The surface this nanobody covers is mostly helical: a strip of isoleucine, phenylalanine and valine side chains, bordered by polar and positively charged residues. It belongs to a response regulatory domain-containing protein from Flexistipes.

Here is the target: MKILLVDDEKHFKNIFSILSRKYKFQFECAENIKEAIRLIKLHNFDLAVIDYSLPDGNGTELNRFIKLNHPSLKTALSTGYTDMVENTANGDFDYYIRKDRIVLFMEKHLNN

And here is the starting nanobody: EVQLVESGGGLVQAGGSLRLSCVASGITLERLLLAWYRQPPGNERDWVATILDDVTVYADSVKGRFTVSRDNAKNTLYLQMNSLEPEDTATYYCWDFQRNIWGQGTLVTVSS

Computed backbone of the complex, before any changes:
Amino acid sequence: MKILLVDDEKHFKNIFSILSRKYKFQFECAENIKEAIRLIKLHNFDLAVIDYSLPDGNGTELNRFIKLNHPSLKTALSTGYTDMVENTANGDFDYYIRKDRIVLFMEKHLNN
Amino acid sequence: EVQLVESGGGLVQAGGSLRLSCVASGITLERLLLAWYRQPPGNERDWVATILDDVTVYADSVKGRFTVSRDNAKNTLYLQMNSLEPEDTATYYCWDFQRNIWGQGTLVTVSS
């Protein structure tokens, strides 16, 4: 299982470090859309966990690129402690994750 | 109300040891995703270590010198710091990721 984390917040990258050990997955981190696209072309990811607000655009733009060019890569929108980016009506993400509930998501989808 | 209170900081000579405590009230520490961070004088908070259940991960700069442990009976998270260096001088914080709650911090000063 290999996951791409697309998030510019350092603390969430650190959270993924312990999640990867607990749930036995590998991950790479991109801090913006441009870096995420570069990594997607170099590696085979099973899931991309994408923050809505990124320095060079929003997560829905990256999701559209992925759905068009890499349709087997599943995508999840991650949202912070506020509900500012909970736009489910316009999203084509496979999953929608609140960051404060990431452990529950991992238990449901990555545990045996 | 959930609160985290750090203690155990102080002045120590290089090569020495300290044990920091983070006492939780209003919540049980077991099964929480908790982290230690530190803020050196005039710098940003840096990640030190994270614990989730029985899994712990450490920053490279402290690996082998620092150990995180938990005493569920006392509802307390510990950071055992050995072989302290002047670069370890910082205010140390514990953090509950899921609730985004920080303690007020405890100062560690490591003298040459």

Every structure is a model, and every verdict on binding is a prediction computed from it, with nothing measured. Numbering runs sequentially along each chain, without an antibody scheme. Each round mutates the best binder so far, which we call the template.

Round one combines Asp53→Trp, Val55→Trp and Phe97→Lys, and is predicted to weaken binding greatly. In the template's CDR2, Asp53 forms a salt bridge with target Lys22, and Val55 rests on that lysine and Ile18. Phe97, in CDR3, nestles among target Phe12, Ile15, Lys99 and Ile102. The variant cannot be placed reliably. A charge in that greasy site, a lost salt bridge or two bulky rings could each be responsible.

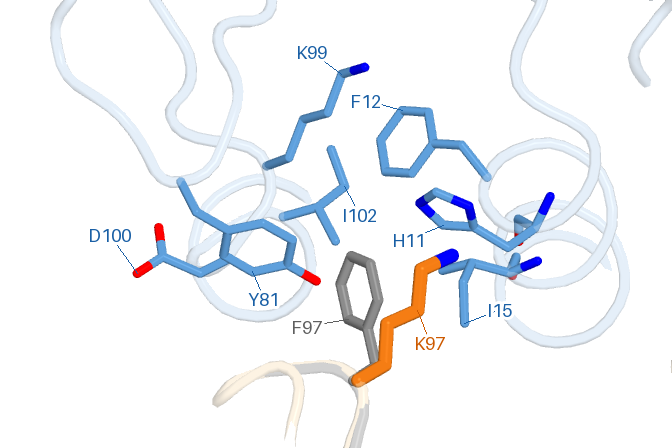
Phe97→Lys laid onto the template's pose, with the old side chain gray, the new one orange, and target residues including Phe12, Ile15 and Lys99 blue. In every panel, a dashed line is a polar contact in that particular model; the discussion ignores those that don't recur across predictions.

Round two tries Thr50→Asn in CDR2, which is predicted to strengthen binding. Both side chains lie against target Ile18, but asparagine adds a hydrogen bond to the backbone of target Asn14, plausibly because its amide reaches farther. Binder Tyr37 loses its own bond to Asn14, while binder Leu33 and Val55 gain packing. Asn50 joins the template.

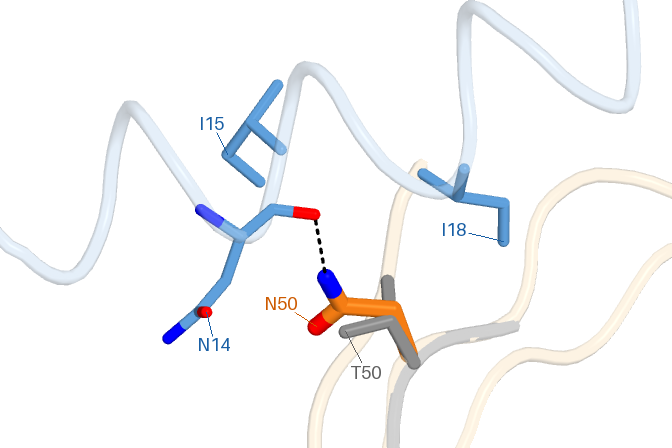
Thr50→Asn beside target Asn14, Ile15 and Ile18.

With Leu33→Thr, Asp53→Leu and Phe97→Leu, round three is predicted to weaken binding sharply. Leu33, in CDR1, covers target Ile15, Ile18 and Val103 in the template, and threonine offers less hydrocarbon. The charge at 53 and the ring at 97 disappear too. No dependable model of the complex emerges to separate these losses.

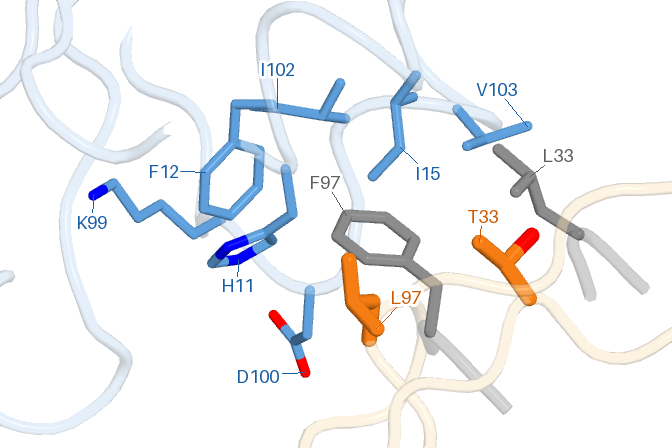
Phe97→Leu and Leu33→Thr with target Phe12, Ile15, Ile102 and Val103.

Round four pairs Asn50→Thr with Val57→Lys, and the pair is predicted to weaken binding. Threonine gives up the bond to target Asn14. Lys57, in CDR2, keeps valine's contacts with target Ile18 and Arg21 and adds a hydrogen bond to Ser17, but it brings a positive charge close to that arginine. The lost bond and the repulsion may both contribute.

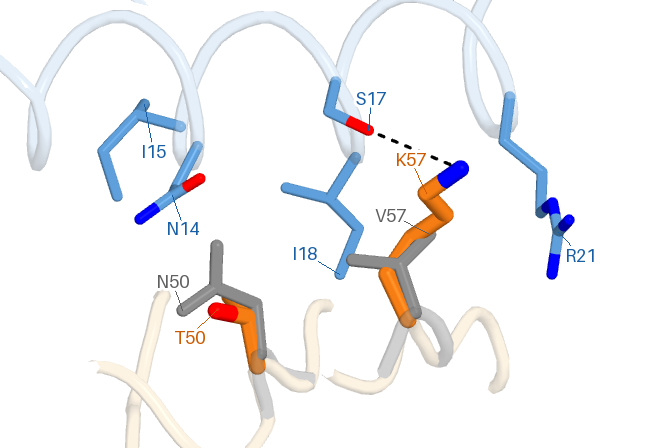
Val57→Lys and Asn50→Thr near target Asn14, Ser17, Ile18 and Arg21.

In round five, Arg31→Gly, Leu33→Ile and Val57→Asp are together predicted to strengthen binding. Arg31, in CDR1, only grazes target Glu107, and glycine has no lasting contact. Ile33 keeps target Ile15 and Val103 but lets go of Ile18. Asp57 also leaves Ile18, hydrogen-bonds to target Ser17 and stays against Arg21. An acid beside that arginine is an appealing explanation, though nothing isolates it. All three mutations carry forward.

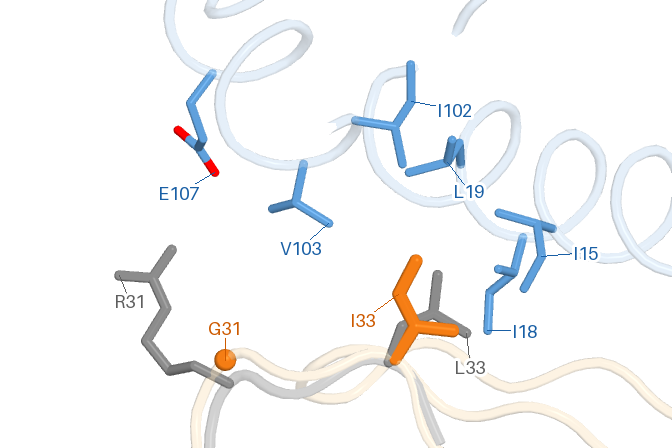
Leu33→Ile and Arg31→Gly with target Ile15, Ile18, Val103 and Glu107.

Round six brings Thr28→Ser and Val55→Thr, and predicted binding stays about the same. Neither side chain at 28 holds on to the target. Threonine at 55, shaped much like valine, retains target Arg21 and Lys22 and adds Ile18, while binder Leu52 picks up target Val103. The extra packing brings no clear benefit, so the template stands.

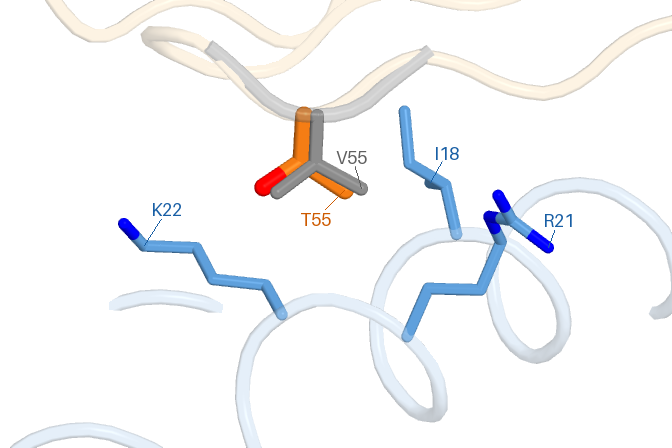
Val55→Thr beside target Ile18, Arg21 and Lys22.

Ile51→Val and Asp53→Thr, in round seven, are predicted to weaken binding. Position 51, in CDR2, merely brushes target Ile18 either way. At 53, the salt bridge to target Lys22 gives way to a hydrogen bond and packing. Binder Asp54 takes over the salt bridge, but apparently that does not make up for the changes.

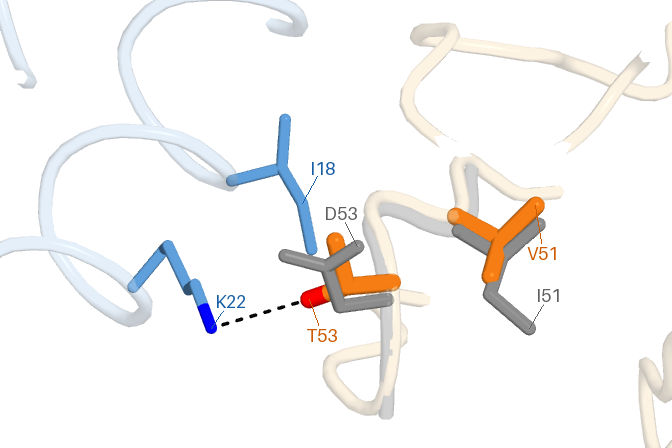
Asp53→Thr and Ile51→Val with target Ile18 and Lys22.

Round eight couples Val55→Thr with Arg99→Asn and is predicted to strengthen binding. Thr55 again adds target Ile18 to its contacts with Arg21 and Lys22. Position 99, in CDR3, has no persistent contact before or after, so the contacts do not explain why this round differs from round six. Both mutations enter the template.

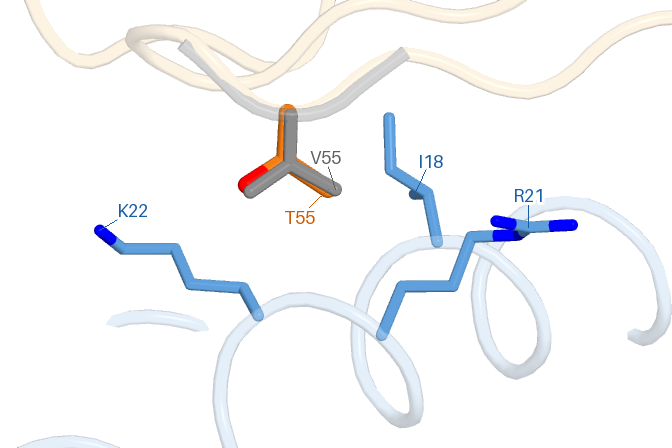
Val55→Thr among target Ile18, Arg21 and Lys22.

For round nine we have Ile51→Leu, Thr56→Tyr and Phe97→Arg, a set predicted to weaken binding severely. The two CDR2 residues only skim the target in the template, whereas Phe97 lies against target Phe12, Ile15 and Lys99. The variant's position is uncertain, but a positive charge between hydrophobic residues and a lysine is a reasonable suspect.

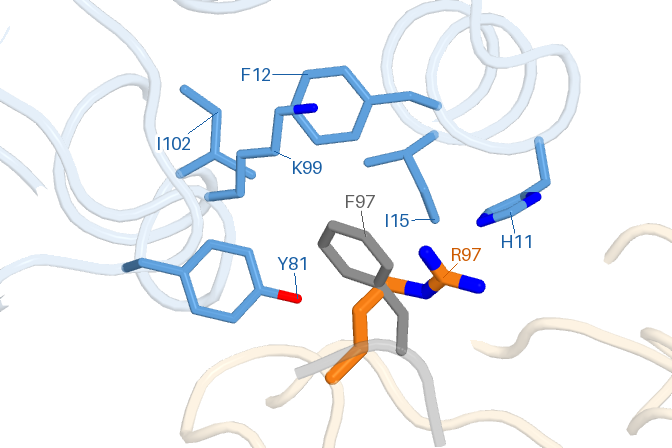
Phe97→Arg with target Phe12, Ile15, Lys99 and Ile102.

Round ten makes Ile51→Tyr and Leu52→His, and binding is predicted to weaken greatly. Leu52, in CDR2, spans target Ile18 and Lys22 in the template, while Ile51 hardly reaches the interface. The variant yields no trustworthy arrangement. Histidine may be too polar for that spot, or tyrosine may distort the loop.

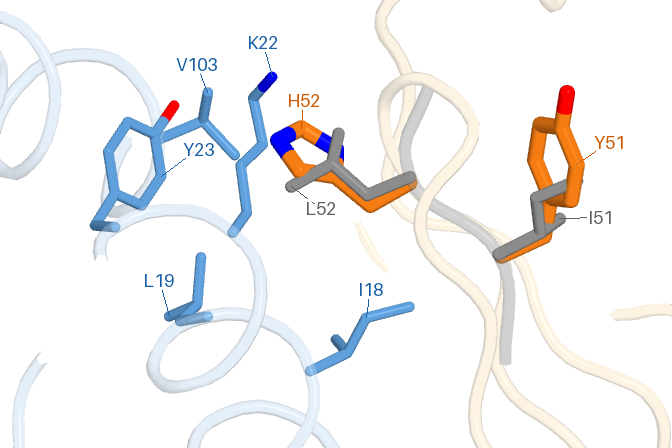
Leu52→His and Ile51→Tyr laid onto the template's pose, near target Ile18, Leu19, Lys22 and Tyr23.

In round eleven, Ile33→Asn, Asn50→Phe and Asp57→Lys are predicted to weaken binding by a wide margin. In the current template, Ile33 covers target Ile15 and Val103, Asn50 bonds to target Asn14, and Asp57 makes a salt bridge with target Arg21 alongside its bond to Ser17. Each mutation swaps in the opposite chemistry: polar for greasy, greasy for polar, positive for negative. Any of these could matter, and the new contacts cannot be modeled with confidence.

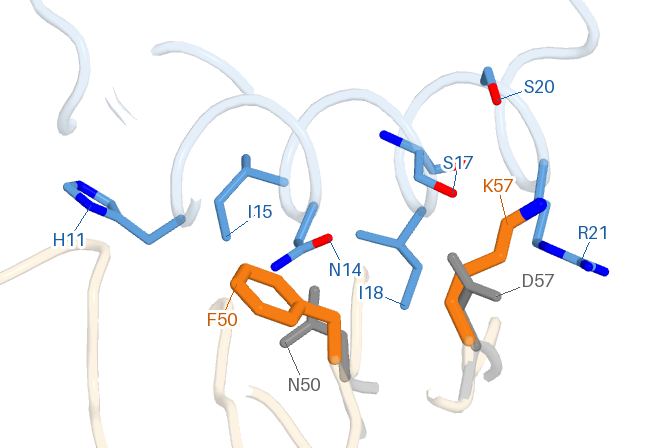
Asn50→Phe and Asp57→Lys laid onto the template's pose, near target Asn14, Ser17, Ile18 and Arg21.

Round twelve tries Ile33→Leu, Asp57→Glu and Phe97→His, which are predicted to weaken binding drastically. The variant finds no convincing fit. Leucine already served at 33 in earlier templates, and glutamate keeps the charge facing target Arg21. Suspicion therefore leans toward histidine, a smaller, more polar ring for target Phe12 and Ile15.

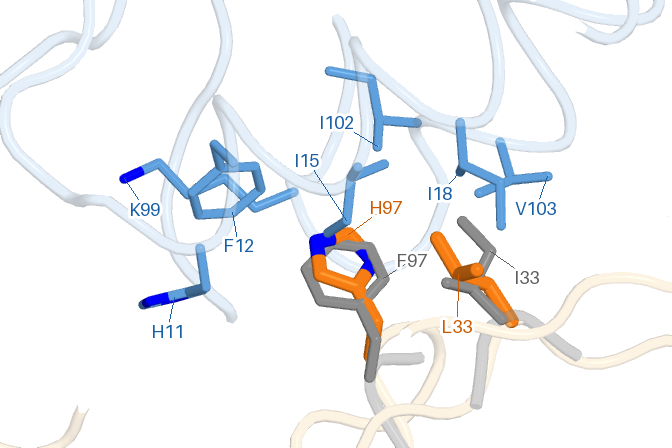
Phe97→His and Ile33→Leu with target Phe12, Ile15, Lys99 and Val103.

Phe97→Met, alone in round thirteen, is predicted to weaken binding greatly. The template's ring sits against target Phe12, Ile15 and Lys99, and with methionine the binder no longer has a well-defined placement. Since methionine is hydrophobic too, we can infer that this site needs the shape of a flat, rigid ring as well.

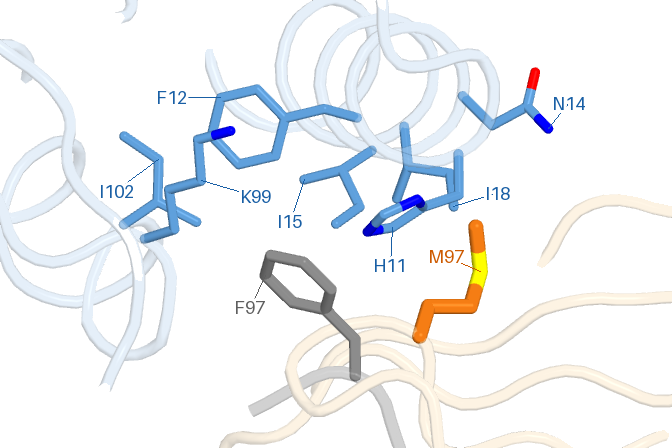
Phe97→Met beside target Phe12, Ile15, Lys99 and Ile102.

Round fourteen restores three starting residues through Gly31→Arg, Asn50→Thr and Thr55→Val, leaving predicted binding essentially unchanged. Thr50 keeps target Ile18 but loses the bond to Asn14, Val55 keeps threonine's contacts, and binder Leu52 slips off Ile18. Meanwhile Arg31 forms a salt bridge with target Glu107, which may offset the losses. The template stays, but Asn50 appears replaceable in this setting.

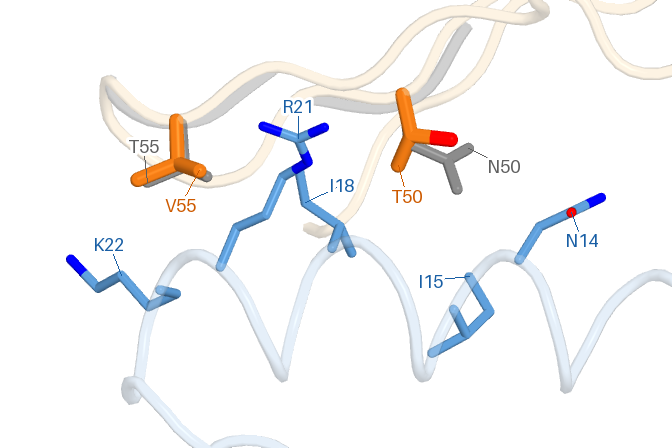
Thr55→Val and Asn50→Thr with target Asn14, Ile18, Arg21 and Lys22.

Round fifteen makes one mutation, Leu52→Val, and it is predicted to weaken binding sharply. Valine touches target Ile18 and Lys22 just as leucine does, so the contacts leave the drop unexplained. Perhaps the shorter side chain fills the space less snugly.

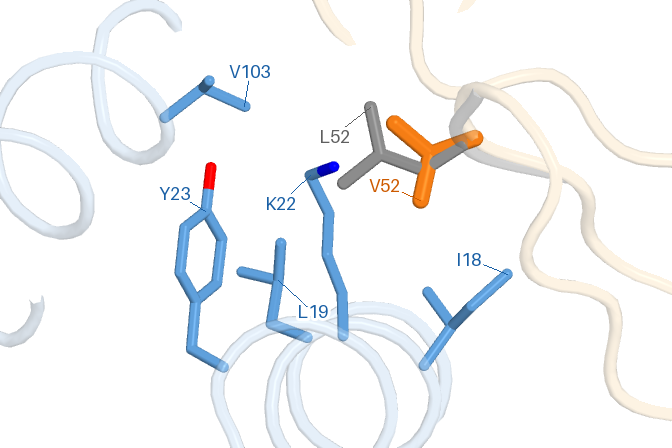
Leu52→Val near target Ile18, Leu19, Lys22 and Val103.

In round sixteen, Leu52→Val, Asp53→Asn and Phe97→Leu are predicted to weaken binding greatly. The whole binder shifts. Val52 trades target Ile18 for Val103, Asn53 loses the salt bridge to target Lys22, and Leu97 leaves target Phe12 and Lys99 for Asn14 and Ile18, keeping Ile15. Binder Asn50 now bonds to target Arg21 instead of Asn14. The three original residues may help hold the interface in register.

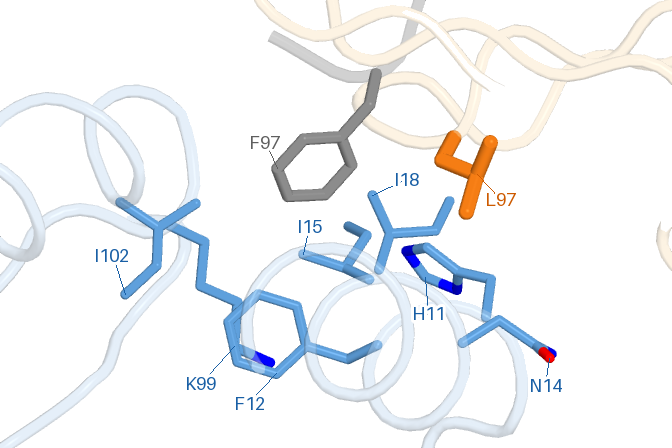
Phe97→Leu with target Phe12, Asn14, Ile15, Ile18 and Lys99.

The best design is therefore the template from round eight. It carries Arg31→Gly, Leu33→Ile, Thr50→Asn, Val55→Thr, Val57→Asp and Arg99→Asn, and is predicted to bind far more strongly than the starting nanobody.

Its sequence is: EVQLVESGGGLVQAGGSLRLSCVASGITLEGLILAWYRQPPGNERDWVANILDDTTDYADSVKGRFTVSRDNAKNTLYLQMNSLEPEDTATYYCWDFQNNIWGQGTLVTVSS

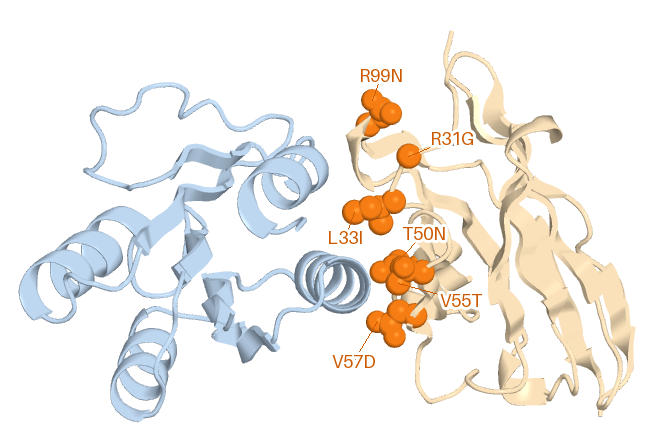
The final complex, with the target pale blue, the binder pale orange, and side chains that differ from the start as orange spheres.

So what does this target want from a binder? The predictions most clearly favor phenylalanine at 97, against target Phe12 and Ile15, and leucine at 52, across target Ile18 and Lys22. At each, even a lone hydrophobic substitution is very costly. They also favor an aliphatic side chain at 33, isoleucine or leucine, over target Ile15 and Val103.

Around that core, they favor aspartates at 53 and 57, facing target Lys22 and Arg21, though this evidence comes from combined mutations. Asparagine at 50 offers a useful but dispensable hydrogen bond to the target's backbone, and threonine or valine fits at 55. They argue against placing polar or charged groups on the hydrophobic strip, shortening Leu52, giving up the ring of Phe97, neutralizing Asp53, or bringing a positive charge up to target Arg21.